A leucine on a surface loop of SycH, the Yersinia chaperone for YopH, is the landmark of this site: both helices of our 65-residue starting minibinder rest against it. Nearby, a short binder strand pairs with the edge of the target's sheet. All structures here are computed, and every effect on binding is a prediction rather than a measurement.

Target sequence: MRTYSSLLEEFATELGLEEIETNELGHGAVTIDKIWVVHLAPINEKELVVFMRAGILTGQSQLYDILRKNLFSPHSGVIRCALDKDDHWLLWSQLNINDTSGTKLASVLTSLVDKAVTISCEPTMKKEDEDDDHRPSSSHLLV

Starting binder and first lead: SPPERYRAIKEEDPLAVFAPYVGNLLALAGEKDKRRFKRKIRRLVKRYVKKHGKMPEGLDPKNLN

Modelled complex:
Amino acid sequence: MRTYSSLLEEFATELGLEEIETNELGHGAVTIDKIWVVHLAPINEKELVVFMRAGILTGQSQLYDILRKNLFSPHSGVIRCALDKDDHWLLWSQLNINDTSGTKLASVLTSLVDKAVTISCEPTMKKEDEDDDHRPSSSHLLV
Amino acid sequence: SPPERYRAIKEEDPLAVFAPYVGNLLALAGEKDKRRFKRKIRRLVKRYVKKHGKMPEGLDPKNLN
Repeated sequence: MRTYSSLLEEFATELGLEEIETNELGHGAVTIDKIWVVHLAPINEKELVVFMRAGILTGQSQLYDILRKNLFSPHSGVIRCALDKDDHWLLWSQLNINDTSGTKLASVLTSLVDKAVTISCEPTMKKEDEDDDHRPSSSHLLV
Repeated sequence: SPPERYRAIKEEDPLAVFAPYVGNLLALAGEKDKRRFKRKIRRLVKRYVKKHGKMPEGLDPKNLN
């Protein structure tokens, strides 16, 4: 039988951290690359939610791109992509504490960050790869 | 993994982060856990208001009943 506390100890060790302190609700947090914050929140004695915010929705094309990627696939694993009420992307996973390990939790953390990076880089990379600025969009729209 | 990539932070004020999601977290809890969770949240809200002079951003007051 695994406890949430022992899971966090394994996870901290896996990340090379001395400890992950929890607050009065049992919540812990880890920053990654000084940019991302992943939160761990136990919801009952058997389960936790792991989540992060991944920036604000940039437009309808991003919304469609994310929804199309939610189709079943070999890589559509445990990470869910949602919007909160203020149109911030919220990436999350729900895990069973007894079925999780420090290694698996570190893998989930990496998957969350990888998806967050993909979400925030996609529109910028497309604009820089092609002939951006050769036709300013505002003049294009007026004709 | 390099130690400088990851840092643990303690969330001293849980409602600063989780206030918008309290309803979602409550929905995941069973009925027994909901009452206990709501009691904790009400206590945390009182403390937050005393410290900051305002309600936590994004908290739906219906979740406190």

## Variant 1: Y21F

Binder Y21, in the first helix, lies against target F51, D84 and L90 and hydrogen-bonds to R53 and D84. Changing it to phenylalanine is predicted to leave binding about the same. F21 touches target F51, R53 and L90 without those bonds, suggesting that the hydroxyl adds little. The current lead keeps Y21, since only improvements are carried forward.

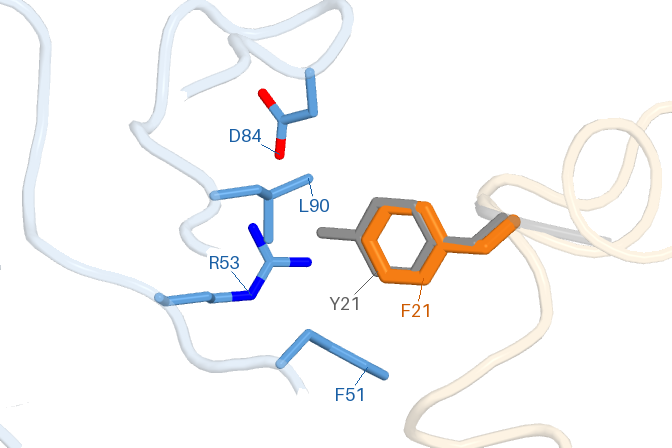
Y21F, with the old side chain in gray, the new one in orange, and target F51, R53, D84 and L90 in blue. Here and below, any dashes link polar atoms that lie close in one sampled model; the text counts only contacts that most of the models share.

## Variant 2: R5K

Binder loop residue R5 contacts target I32 and D33, forming a salt bridge and a backbone hydrogen bond with the latter. Lysine performs comparably in silico. It loses the packing but keeps both polar links.

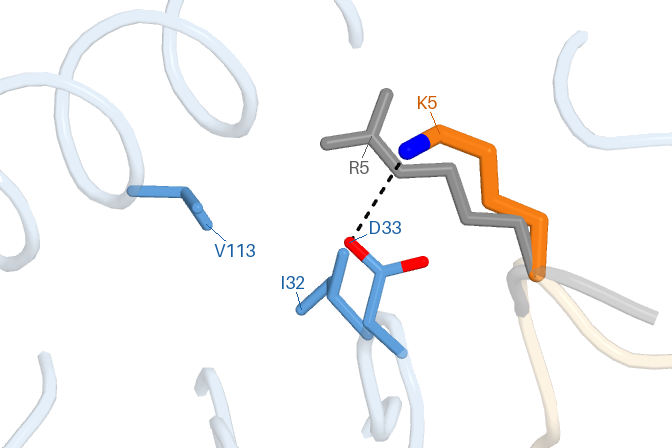
R5K with target I32, D33 and V113.

## Variant 3: S1N

The binder's first residue, S1, has no stable contact with SycH. With asparagine there, the modelled interaction is essentially unchanged. N1 finds no partner either, and binder Y21 loses its hydrogen bond to target R53 at no apparent cost.

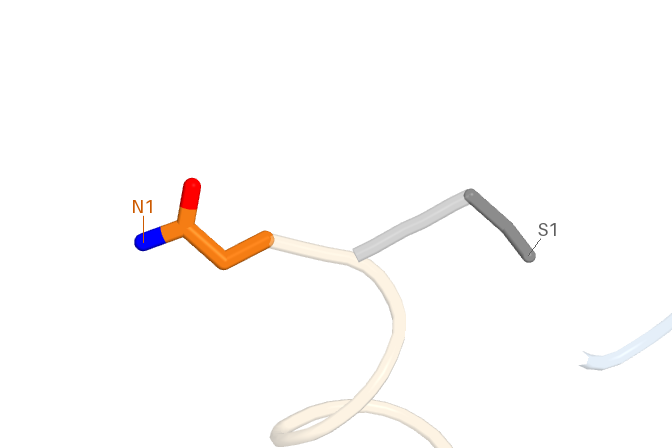
S1N, with the old binder overlaid on the new pose and no target residue near enough to draw.

## Variant 4: R7Y

R7, in the binder's strand, hydrogen-bonds through its backbone to target T31. A tyrosine here is about equal by the score. The same bonds persist, probably because they need no particular side chain.

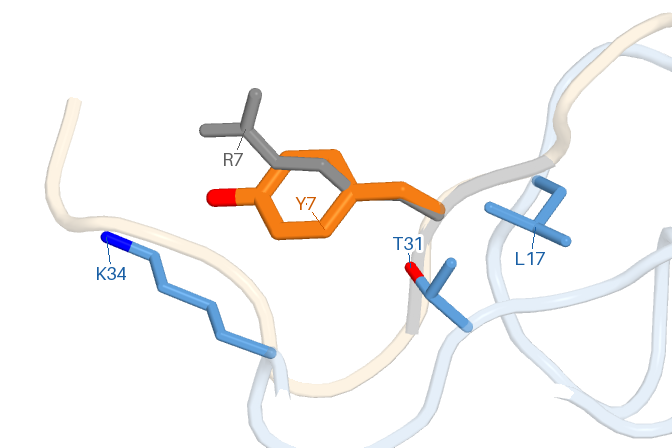
R7Y with target L17, T31 and K34.

## Variant 5: G58E

Binder G58 sits in a loop and only grazes target K85. The glutamate variant underperforms in silico and is dropped. E58 forms no lasting target contact, despite the nearby positive charge. The contacts don't explain the loss, though the loop may need glycine's backbone freedom.

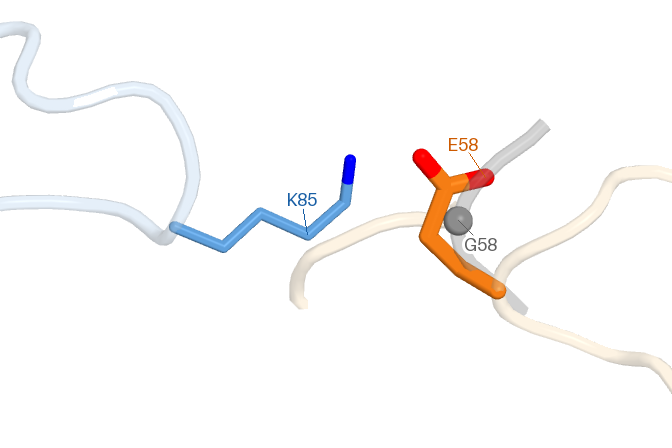
G58E with target K85.

## Variant 6: A29M

Binder A29, in the loop after the first helix, scarcely reaches target I43. Replacing it with methionine is expected to enhance affinity. M29 settles against I43, so the longer nonpolar chain probably covers surface that alanine leaves open. This variant becomes the current lead.

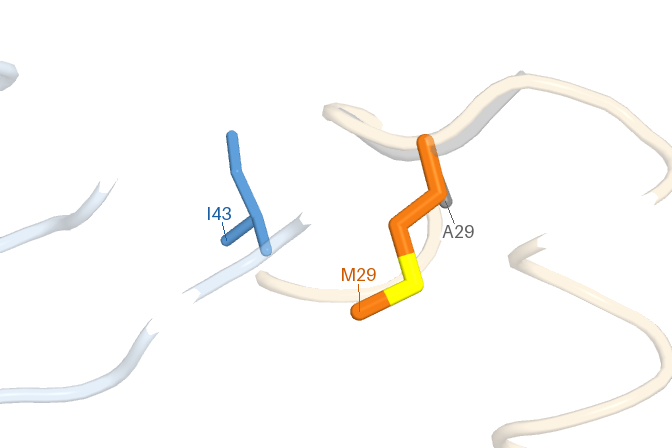
A29M with target I43.

## Variant 7: L25V

The binder's own L25, in the first helix, lightly brushes target H27, A41 and I43. Valine leaves predicted affinity about level. V25 now contacts target I43, but binder L28 and M29 lose their hold on it, which looks like an even trade.

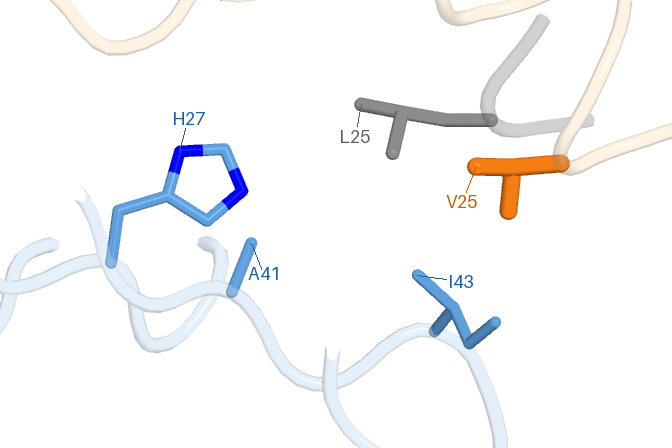
Binder L25V with target H27, A41 and I43.

## Variant 8: Y21N

This edit removes the ring of binder Y21, the residue that meets target F51, R53, D84 and L90. It is predicted to weaken binding, so tyrosine stays. N21 retains only F51, and contacts shift elsewhere: binder L28 gains target V49 and W92, for example, while binder V17 loses target H39. Since phenylalanine is tolerated, the missing aromatic packing is the likely cause.

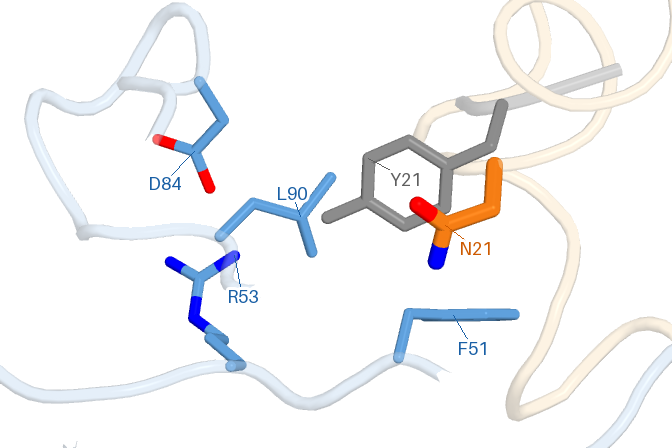
Y21N with target F51, R53, D84 and L90.

## Variant 9: R7Y alongside M29

Tyrosine again replaces binder R7, the backbone partner of target T31, now with M29 present. The result matches the current lead in silico. The bonds to T31 survive, although binder L44 slips away from target E24.

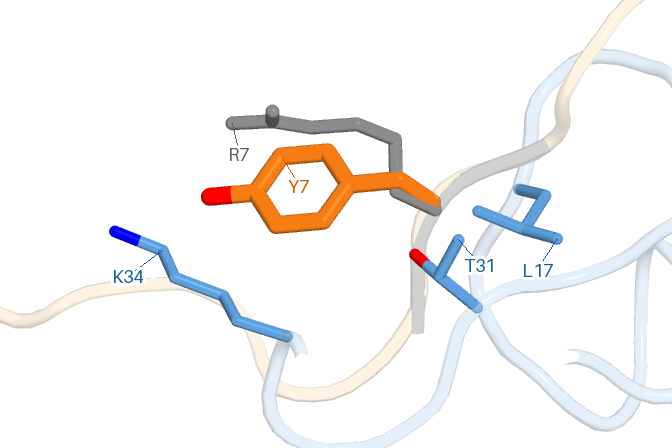
R7Y with target L17, T31 and K34.

## Variant 10: R7K

Lysine preserves the positive charge of binder R7 where it pairs with target T31. No real change in affinity is expected. K7 makes the same backbone hydrogen bonds.

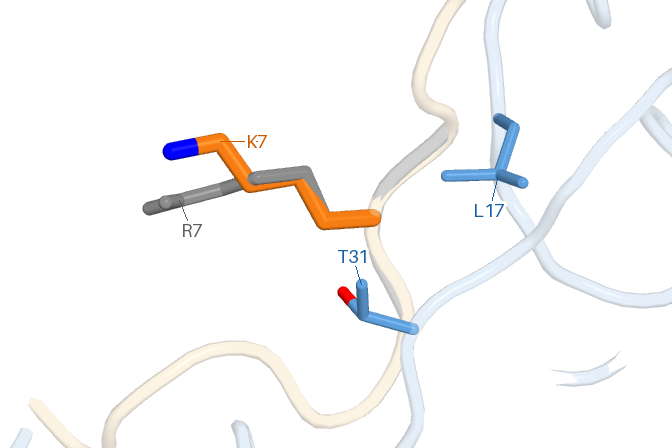
R7K with target L17 and T31.

## Variant 11: P14L

Binder P14, early in the first helix, rests on target N23 and L25. With leucine in its place, the modelled interaction gets stronger.

L14 reaches a different patch, target T22, G28 and A29. Binder E11 moves its backbone hydrogen bond from target N23 to E21 and trades packing against target A29 for T22 and N23, while binder K10 loosens from E21. Leucine plausibly fills the space over the small G28 and A29, and removing proline may also let the helix reseat. P14L joins A29M in the current lead.

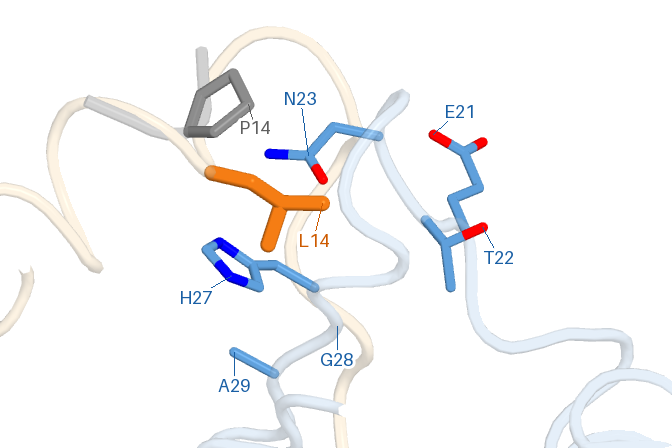
P14L, with the old binder overlaid on the new pose, beside target E21, T22, N23, H27, G28 and A29.

## Variant 12: K10L

Binder loop residue K10 now only skims target E21. Leucine is neither superior nor inferior by the score. Its contact is just as faint, so the lysine's charge seems to contribute little.

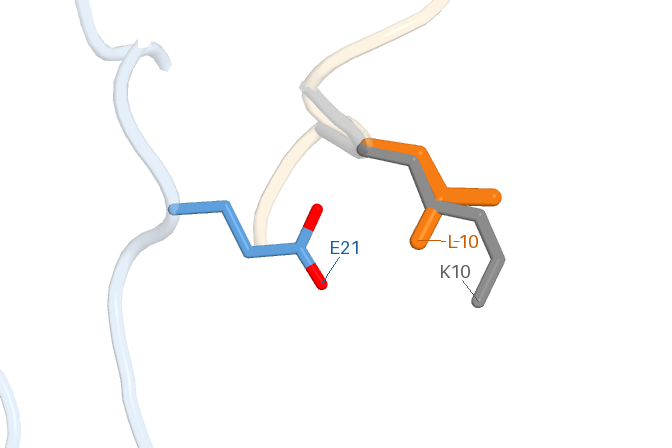
K10L with target E21.

## Variant 13: R7Q

Glutamine removes the charge from binder R7, still paired with target T31. Predicted binding holds steady. The backbone bonds remain, as with tyrosine and lysine, pointing to the main chain as this position's working part.

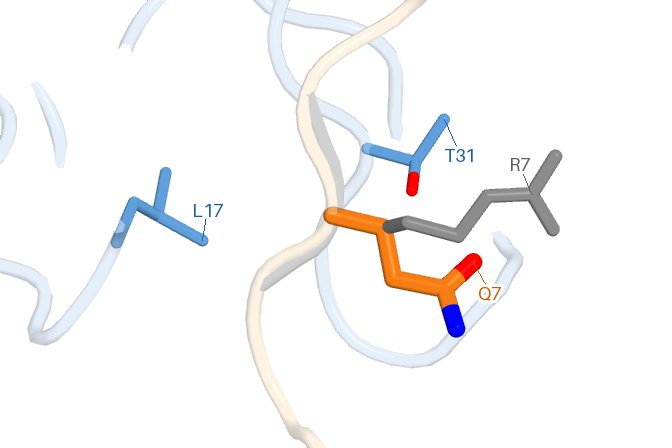
R7Q with target L17 and T31.

## Variant 14: K10A

Alanine trims away most of binder K10, a marginal neighbor of target E21. In silico, the variant keeps pace with the current lead. A10 also just grazes E21, suggesting that side-chain length matters little here.

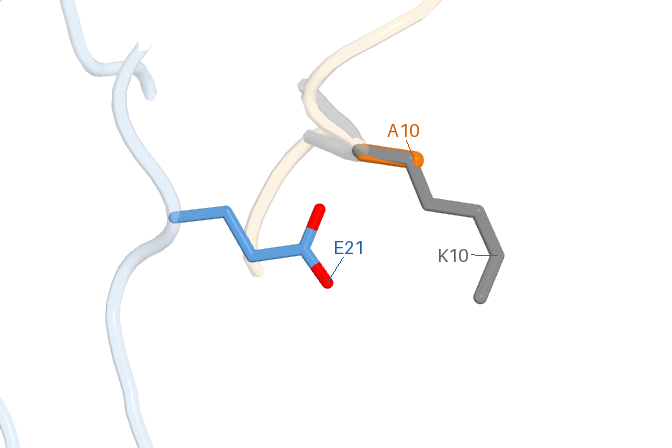
K10A with target E21.

## Variant 15: E11Q

Binder E11, at the start of the first helix, lies along target E21, T22 and N23, with a backbone hydrogen bond to E21. Glutamine is expected to leave affinity much as it is. Q11 keeps these contacts and adds a hydrogen bond to the T22 backbone. That gain may be offset as binder L14 loses target A29 and binder K40 loses target E24.

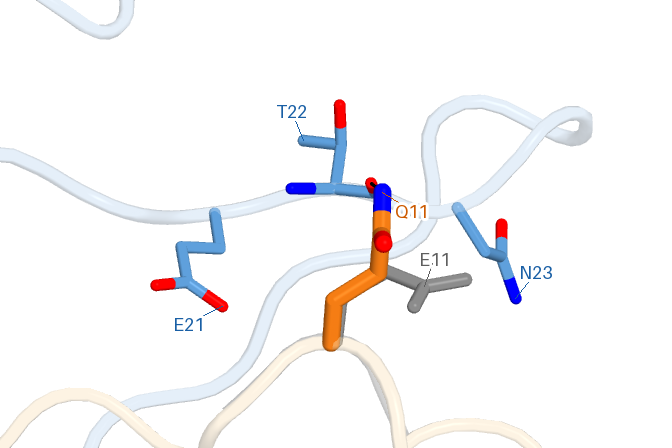
E11Q with target E21, T22 and N23.

## Variant 16: R5V

Valine replaces binder R5, which touches target I32 and forms a salt bridge with D33. The modelled interaction is about as strong as before. The salt bridge disappears, as does the contact between binder L14 and target A29, but backbone bonding to D33 persists and binder E4 picks up I32. The positive charge appears dispensable.

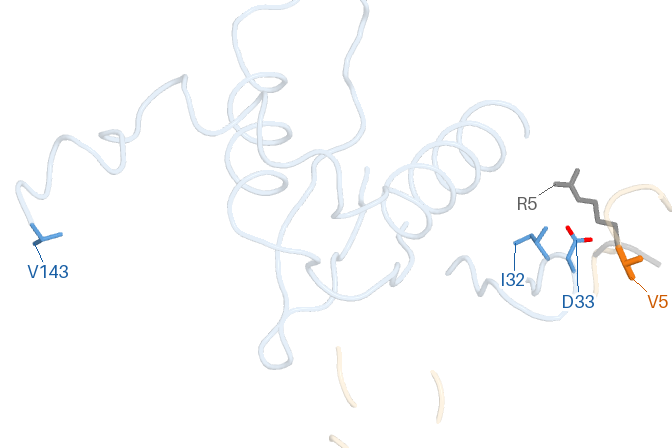
R5V with target I32, D33 and V143.

## Variant 17: L14F

Binder L14 sits against target T22, G28 and A29. Phenylalanine is predicted to weaken binding greatly, so leucine stays. F14 instead contacts target N23, H27 and G28, and binder E11 loses its bond to target E21 and its packing against T22 and N23. New contacts from binder I9 to target V37 and binder Y21 to target D84 do not compensate. The rigid ring is probably too bulky for leucine's niche and disturbs the neighboring fit.

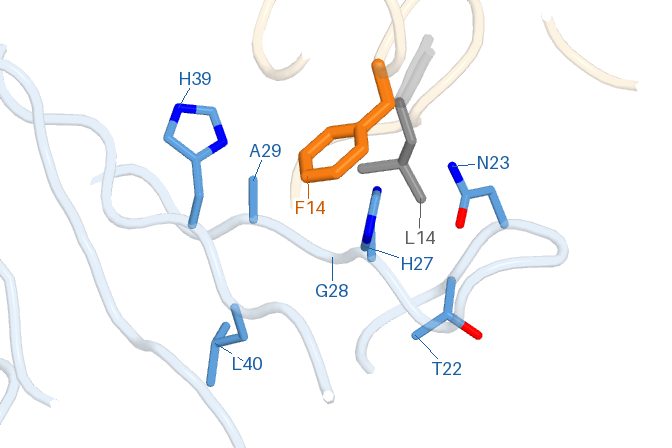
L14F with target T22, N23, H27, G28, A29, H39 and L40.

## What SycH wants from a binder

The best design is P14L/A29M, which far outperforms the start in silico and has a confidently predicted interface.

Final sequence: SPPERYRAIKEEDLLAVFAPYVGNLLALMGEKDKRRFKRKIRRLVKRYVKKHGKMPEGLDPKNLN

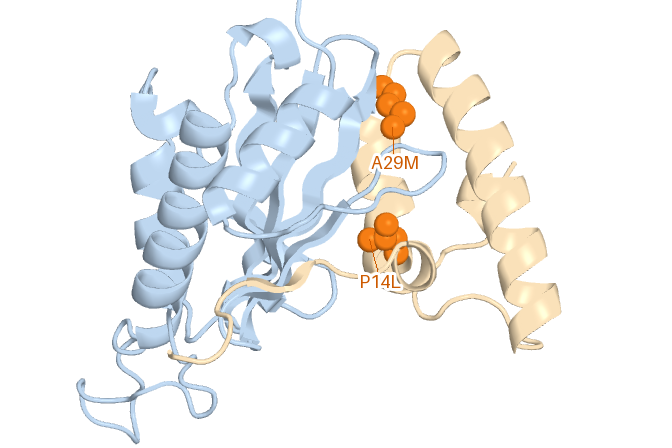
The final complex, with the target in pale blue, the binder in pale orange, and the P14L/A29M side chains as orange spheres.

The predictions favor a binder whose backbone at positions 5, 7 and 9 pairs with target D33, T31 and A29. Around that anchor, binder Y6 sits among target L15, L17, V30, I32 and L109, and binder F18 meets target H27, H39 and F51. Binder F37, K40, I41 and L44 surround the landmark leucine, target L25, while binder R43 and R47 form salt bridges with target E24. These side chains are never edited, so their value is inferred from the structure alone.

Among the edited binder positions, the predictions favor a medium-sized aliphatic residue, leucine, at 14, an aromatic ring at 21 against target F51 and L90, and a long nonpolar chain at 29 to reach target I43. Binder positions 1, 5, 7, 10, 11 and 25 tolerate the replacements tried. The choices to avoid, as modelled, are phenylalanine at 14, a small polar residue such as asparagine at 21, and glutamate in place of the loop glycine at 58.